Interface mutations in an antibody Fv modeled against ADP-ribosylation/crystallin J1

The starting design was an antibody Fv that sat across a helical stretch and neighboring loops of bacterial ADP-ribosylation/crystallin J1, possibly one domain of that protein. All structures and effects on binding were computed, and none was tested experimentally.

Target: MIAPTRLYRPVGEAELALIEAAGWRAFPPRLAEQPIFYPVLNFEYAEQIARDWNSKHEDAGVGYVVEFDLTGDPTGRWPVQIAGGRTHQELWVPAEELDAFNELIDGKIRLSATYREGRMVGKAE

Starting design: VH: QVQLVQSGGGVVQPGRSLKLSCLASGYTLTNYIMNWVKQRPGRGLEWIGRILPKSGKTHYNQDFKDRFTISRDKSKNTLYLQMNSLRPEDTAVYYCARIESMWIGDWGQGTLVTVSS VL: DIQMTQSPSTLSASVGDRVTITCKASENINNFLSWYQQKPGKAPKLLIYGASTLETGVPSRFSGSGSGTDFTLTISSLQPDDFATYYCGQTYSVNFTFGQGTKVEVK

Numbering is sequential along each chain, and residues without a VH or VL label belong to the target. On the helical stretch, VH Ile99, VH Met102, VL Phe32 and VL Thr91 surrounded Trp53, while VH Arg50 and the backbones of VL Thr91 and VL Tyr92 hydrogen-bonded to His57. Among the loops, CDR-H1 met Glu33 and Gln34, CDR-H2 held Asp59, and VL reached Ala83 and Gly84. Each step was compared with the reference, the best design up to that point.

1. VL p.Thr91Leu was predicted to bind far worse. The threonine had rested against Trp53 with its backbone bonded to His57. The mutant gave no reliable pose, so crowding by the longer leucine could only be inferred.

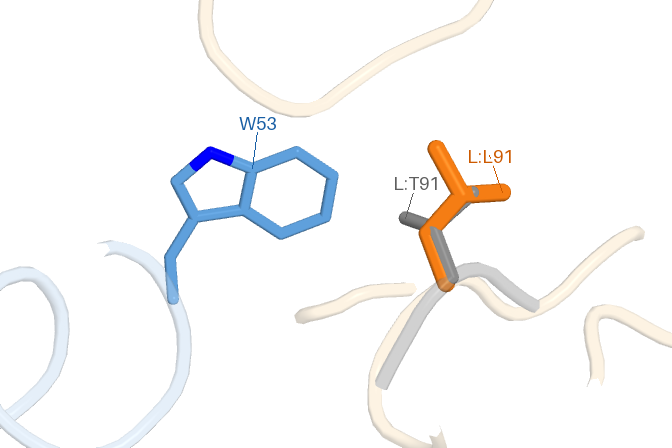
VL p.Thr91Leu beside Trp53, with the old side chain in gray, the new one in orange and the target in blue. Throughout, dashed lines are the polar contacts of just the one model drawn; the description keeps to bonds found in a majority of the models.

2. VH p.Arg50Ile/VL p.Ser93Ala was much less likely to bind, by the model. VH Arg50 had hydrogen-bonded to His57, which VL Ser93 only grazed. Isoleucine cannot form that side-chain bond, a plausible cause, but the complex could not be placed with confidence and the mutations were not separated.

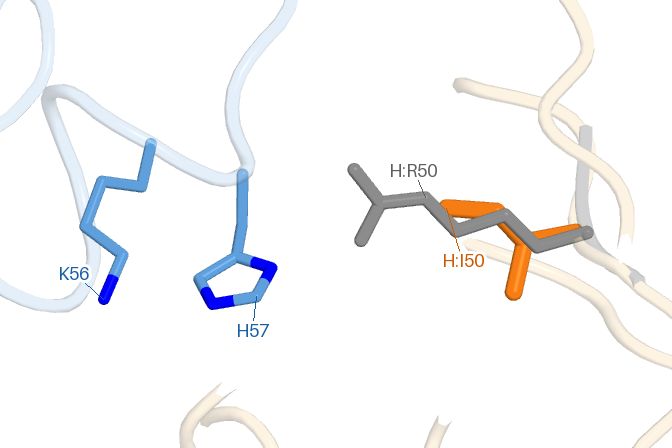
VH p.Arg50Ile near Lys56 and His57, with the variant laid onto the earlier design's pose.

3. With VH p.Pro53His/VL p.Tyr92Trp, predicted binding was worse. The histidine packed and hydrogen-bonded against Glu58, where proline had merely brushed Asp59. The tryptophan preserved the tyrosine's packing on Asp52 and backbone bonds to Lys56 and His57. Elsewhere, VH Asn31 gained contacts with Leu31 and Glu33, but VH Tyr32 lost its bond to Glu33 and VL Asn30 released Gln48 and Asp52. These losses may have outweighed the gains.

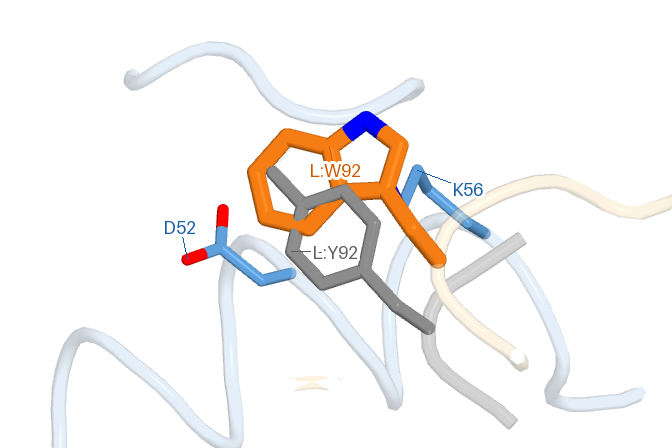
VL p.Tyr92Trp with Asp52 and Lys56.

4. VL p.Phe32Tyr left predicted binding about unchanged. The ring still lay on Asp52 and Trp53, and the tyrosine also packed on Gln48 and bonded to its backbone. VL Ser52 meanwhile lost its bond to Gly84, possibly cancelling any benefit. Phenylalanine was retained.

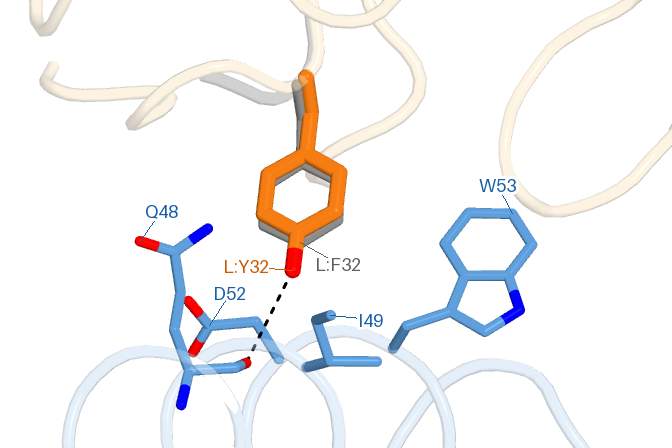
VL p.Phe32Tyr among Gln48, Ile49, Asp52 and Trp53.

5. The model made VH p.Arg50Leu/VL p.Thr91Asn far less likely to bind. Both original residues had bonded to His57, and no dependable pose emerged without them. Together with step 1, this suggested that the site by Trp53 suited threonine's compact shape, although the loss of arginine could have sufficed here.

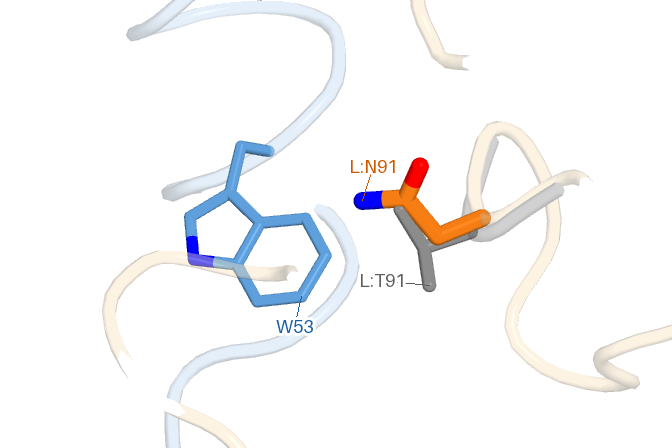
VL p.Thr91Asn beside Trp53, with the variant superposed on the earlier design's pose.

6. VL p.Asn31Asp was predicted to bind better and became the reference. Asparagine had bonded to Gln48 and the Ala83 backbone. Aspartate kept the Gln48 bond, exchanged Ala83 for the Gly85 backbone and added a bond to His88. A carboxylate of nearly the same size probably made a better acceptor for these surrounding donors.

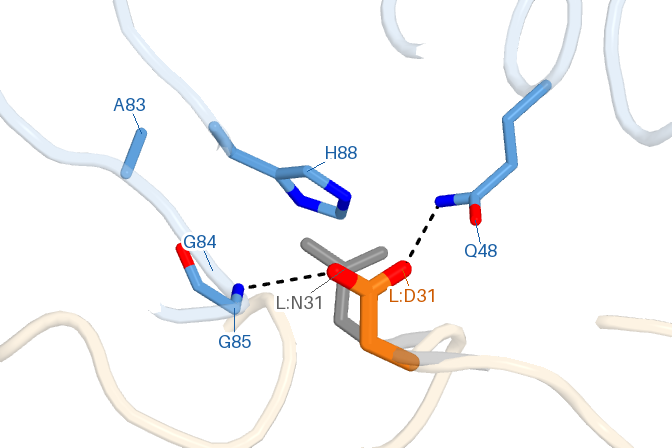
VL p.Asn31Asp with Gln48, Ala83, Gly84, Gly85 and His88.

7. VH p.Ser55Thr/VH p.Ser101Arg was more likely to bind, by the model, and both mutations were carried forward. Threonine kept serine's backbone and side-chain bonds to Asp59 and added packing, presumably through its methyl group. VH Ser101 had scarcely reached Trp53, whereas the long, cationic arginine lay against Tyr38 and formed a salt bridge with Glu90. VL Asp31 also settled against His88. Either mutation could have contributed.

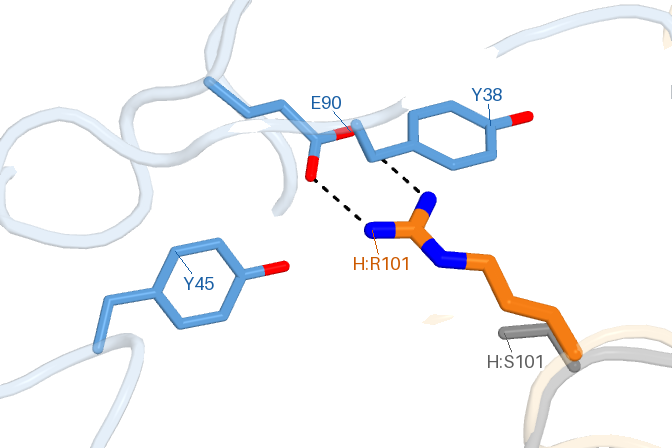
VH p.Ser101Arg with Tyr38, Tyr45 and Glu90.

8. VL p.Phe96Ser made little difference to predicted binding and was not kept. The phenylalanine had only skimmed Trp53 and His57, and serine made no lasting contact. The backbone bond from VL Tyr92 to Lys56 also disappeared, suggesting that neither it nor the ring carried much weight.

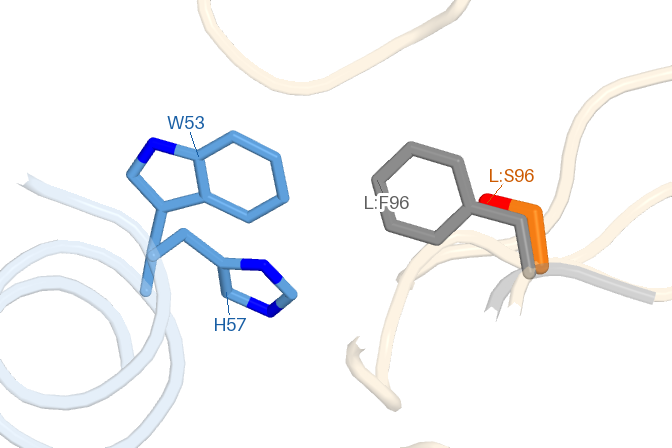
VL p.Phe96Ser near Trp53 and His57.

9. VH p.Leu52Asn was predicted to bind worse. Leucine had packed on Asp59, and asparagine added a hydrogen bond to it. However, the backbones of VH Lys54 and VH Thr55 lost their bonds to Asp59, and the lysine lost its packing. The new polar group may have competed with the loop's existing grip, a cost that small gains at Leu31 and His57 apparently did not offset.

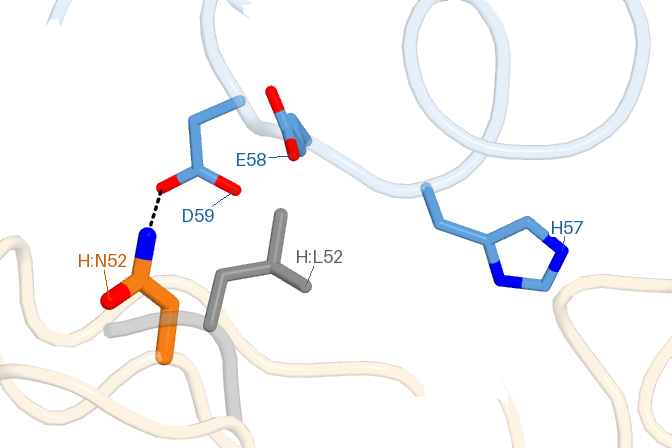
VH p.Leu52Asn with His57, Glu58 and Asp59.

10. For VH p.Arg50Glu/VL p.Tyr92Leu, the model predicted much worse binding. Glutamate hardly touched His57, to which arginine had bonded, and it placed a negative charge against an acidic region of the target. Leucine kept the Asp52 packing and His57 backbone bond but not the bond to Lys56. VH Tyr32 also lost its bonds to Glu33 and Gln34, while packing was gained on Leu31 and Trp53.

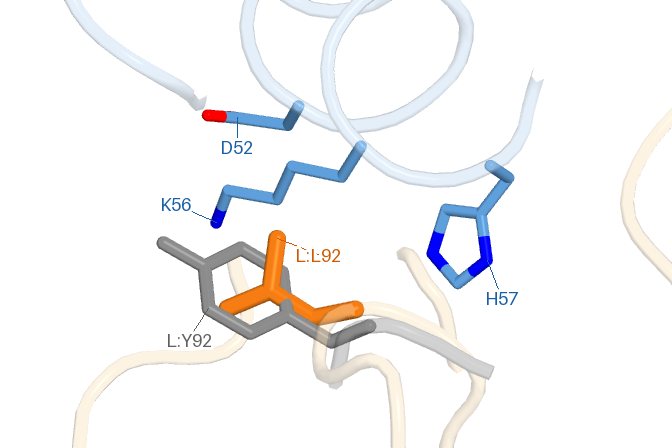
VL p.Tyr92Leu with Asp52, Lys56 and His57.

11. VH p.Thr55Ser/VH p.Arg101Lys was less likely to bind, by the model. Serine retained the bonds to Asp59 but gave up the packing, and VL Asp31 no longer packed on His88. Lysine reproduced arginine's contacts with Tyr38 and Glu90. The missing methyl group or the loss of the flat guanidinium could each have mattered.

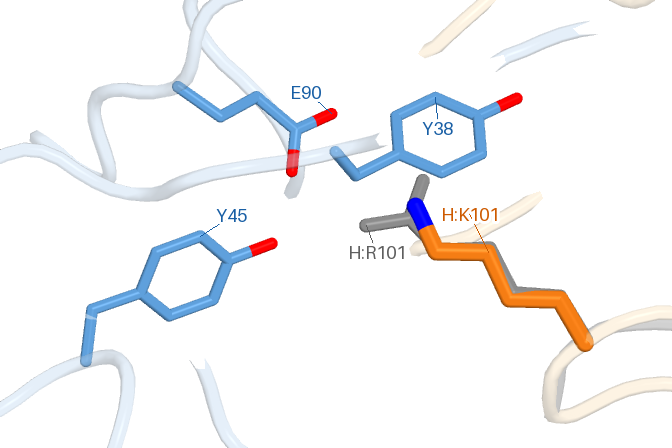
VH p.Arg101Lys with Tyr38, Tyr45 and Glu90.

12. Worse binding was predicted for VH p.Thr55Ile/VL p.Ser52Asn. Isoleucine kept only the backbone bond to Asp59, losing threonine's side-chain bond and packing. Asparagine maintained serine's bond to the Gly84 backbone and added packing there. The absent hydroxyl at VH position 55 seemed the likelier cause, though it was not isolated.

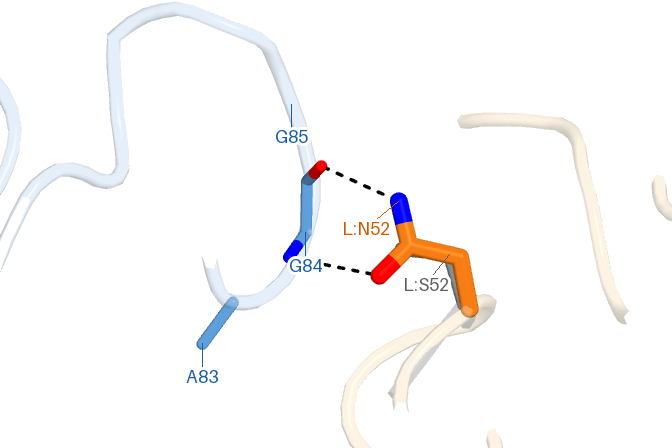
VL p.Ser52Asn beside Ala83, Gly84 and Gly85.

13. VL p.Tyr92Leu alone was about as likely to bind as the reference, by the model, and was not adopted. Leucine again kept the Asp52 packing and His57 backbone bond and dropped the bond to Lys56. The ring thus appeared dispensable, which pointed to VH p.Arg50Glu as the main cause of the decline in step 10.

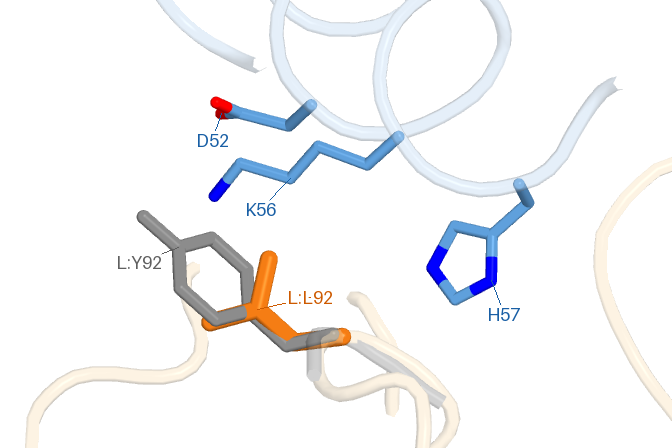
VL p.Tyr92Leu, as a single mutation, with Asp52, Lys56 and His57.

14. VH p.Met102Arg/VL p.Asn95Arg was predicted to bind better and became the reference. VH Arg102 packed on Ile49 and Trp53 as methionine had, and neither residue at VL position 95 made a stable contact. The contacts therefore did not explain the gain. Added positive charge may have suited the acidic surface, but neither mutation was tried alone.

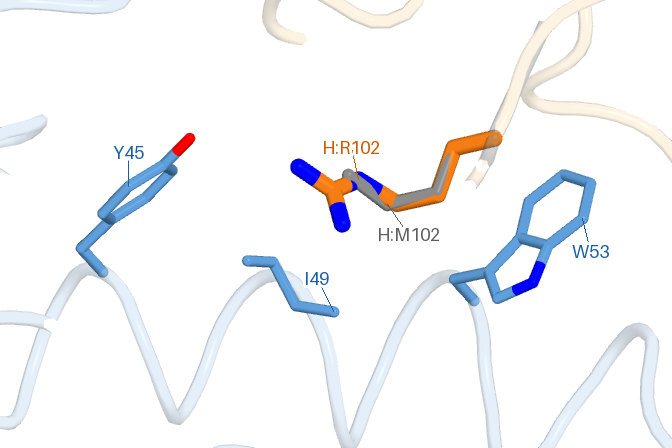
VH p.Met102Arg with Tyr45, Ile49 and Trp53.

15. VH p.Lys54Pro/VH p.Arg98Lys was far less likely to bind, by the model. Proline still packed on Asp59 but, having no amide hydrogen, could not make lysine's backbone bond. VH Leu52 also left Asp59, although VH Lys57 moved against it and VH Arg50 packed on His57. VH Lys98 lost arginine's marginal contact with Glu33. Disruption around Asp59 was a plausible explanation, but both mutations may have played a part.

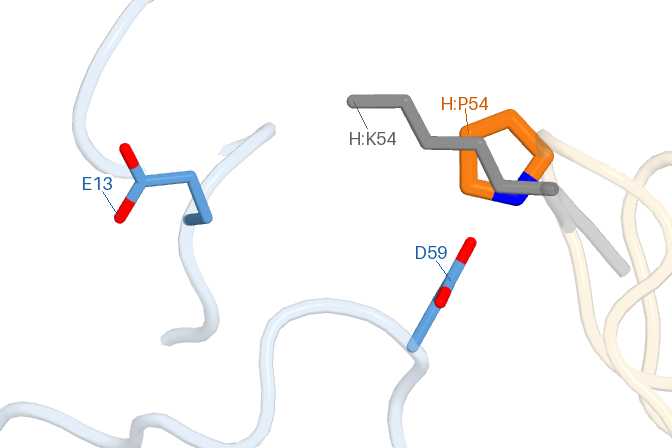
VH p.Lys54Pro with Glu13 and Asp59.

The best design came from step 14 and carried VH p.Ser55Thr/p.Ser101Arg/p.Met102Arg and VL p.Asn31Asp/p.Asn95Arg. It was predicted to bind far better than the starting design, with a confidently modeled interface.

Final design: VH: QVQLVQSGGGVVQPGRSLKLSCLASGYTLTNYIMNWVKQRPGRGLEWIGRILPKTGKTHYNQDFKDRFTISRDKSKNTLYLQMNSLRPEDTAVYYCARIERRWIGDWGQGTLVTVSS VL: DIQMTQSPSTLSASVGDRVTITCKASENINDFLSWYQQKPGKAPKLLIYGASTLETGVPSRFSGSGSGTDFTLTISSLQPDDFATYYCGQTYSVRFTFGQGTKVEVK

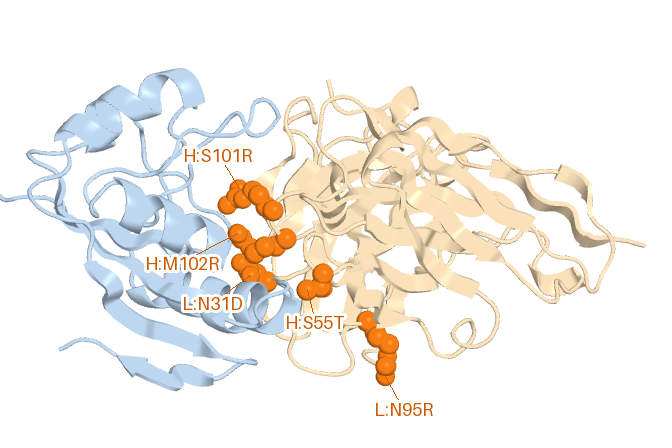
The final complex, with the target in pale blue, the binder in pale orange and side chains differing from the start as orange spheres.

On the target's helical stretch, the predictions favored VH Arg50 bonded to His57, a compact threonine at VL 91 and an aromatic ring at VL 32 against Trp53. At Asp59 they favored leucine at VH 52, a backbone amide at VH 54 and threonine at VH 55. They also preferred aspartate at VL 31, between Gln48 and His88, and arginine at VH 101, facing Tyr38 and Glu90. Arginines at VH 102 and VL 95 were supported only as a pair, and VL 92 and VL 96 tolerated smaller residues. The predictions argued against replacing VH Arg50, enlarging VL Thr91, or adding a hydrogen bond at the expense of the backbone grip on Asp59.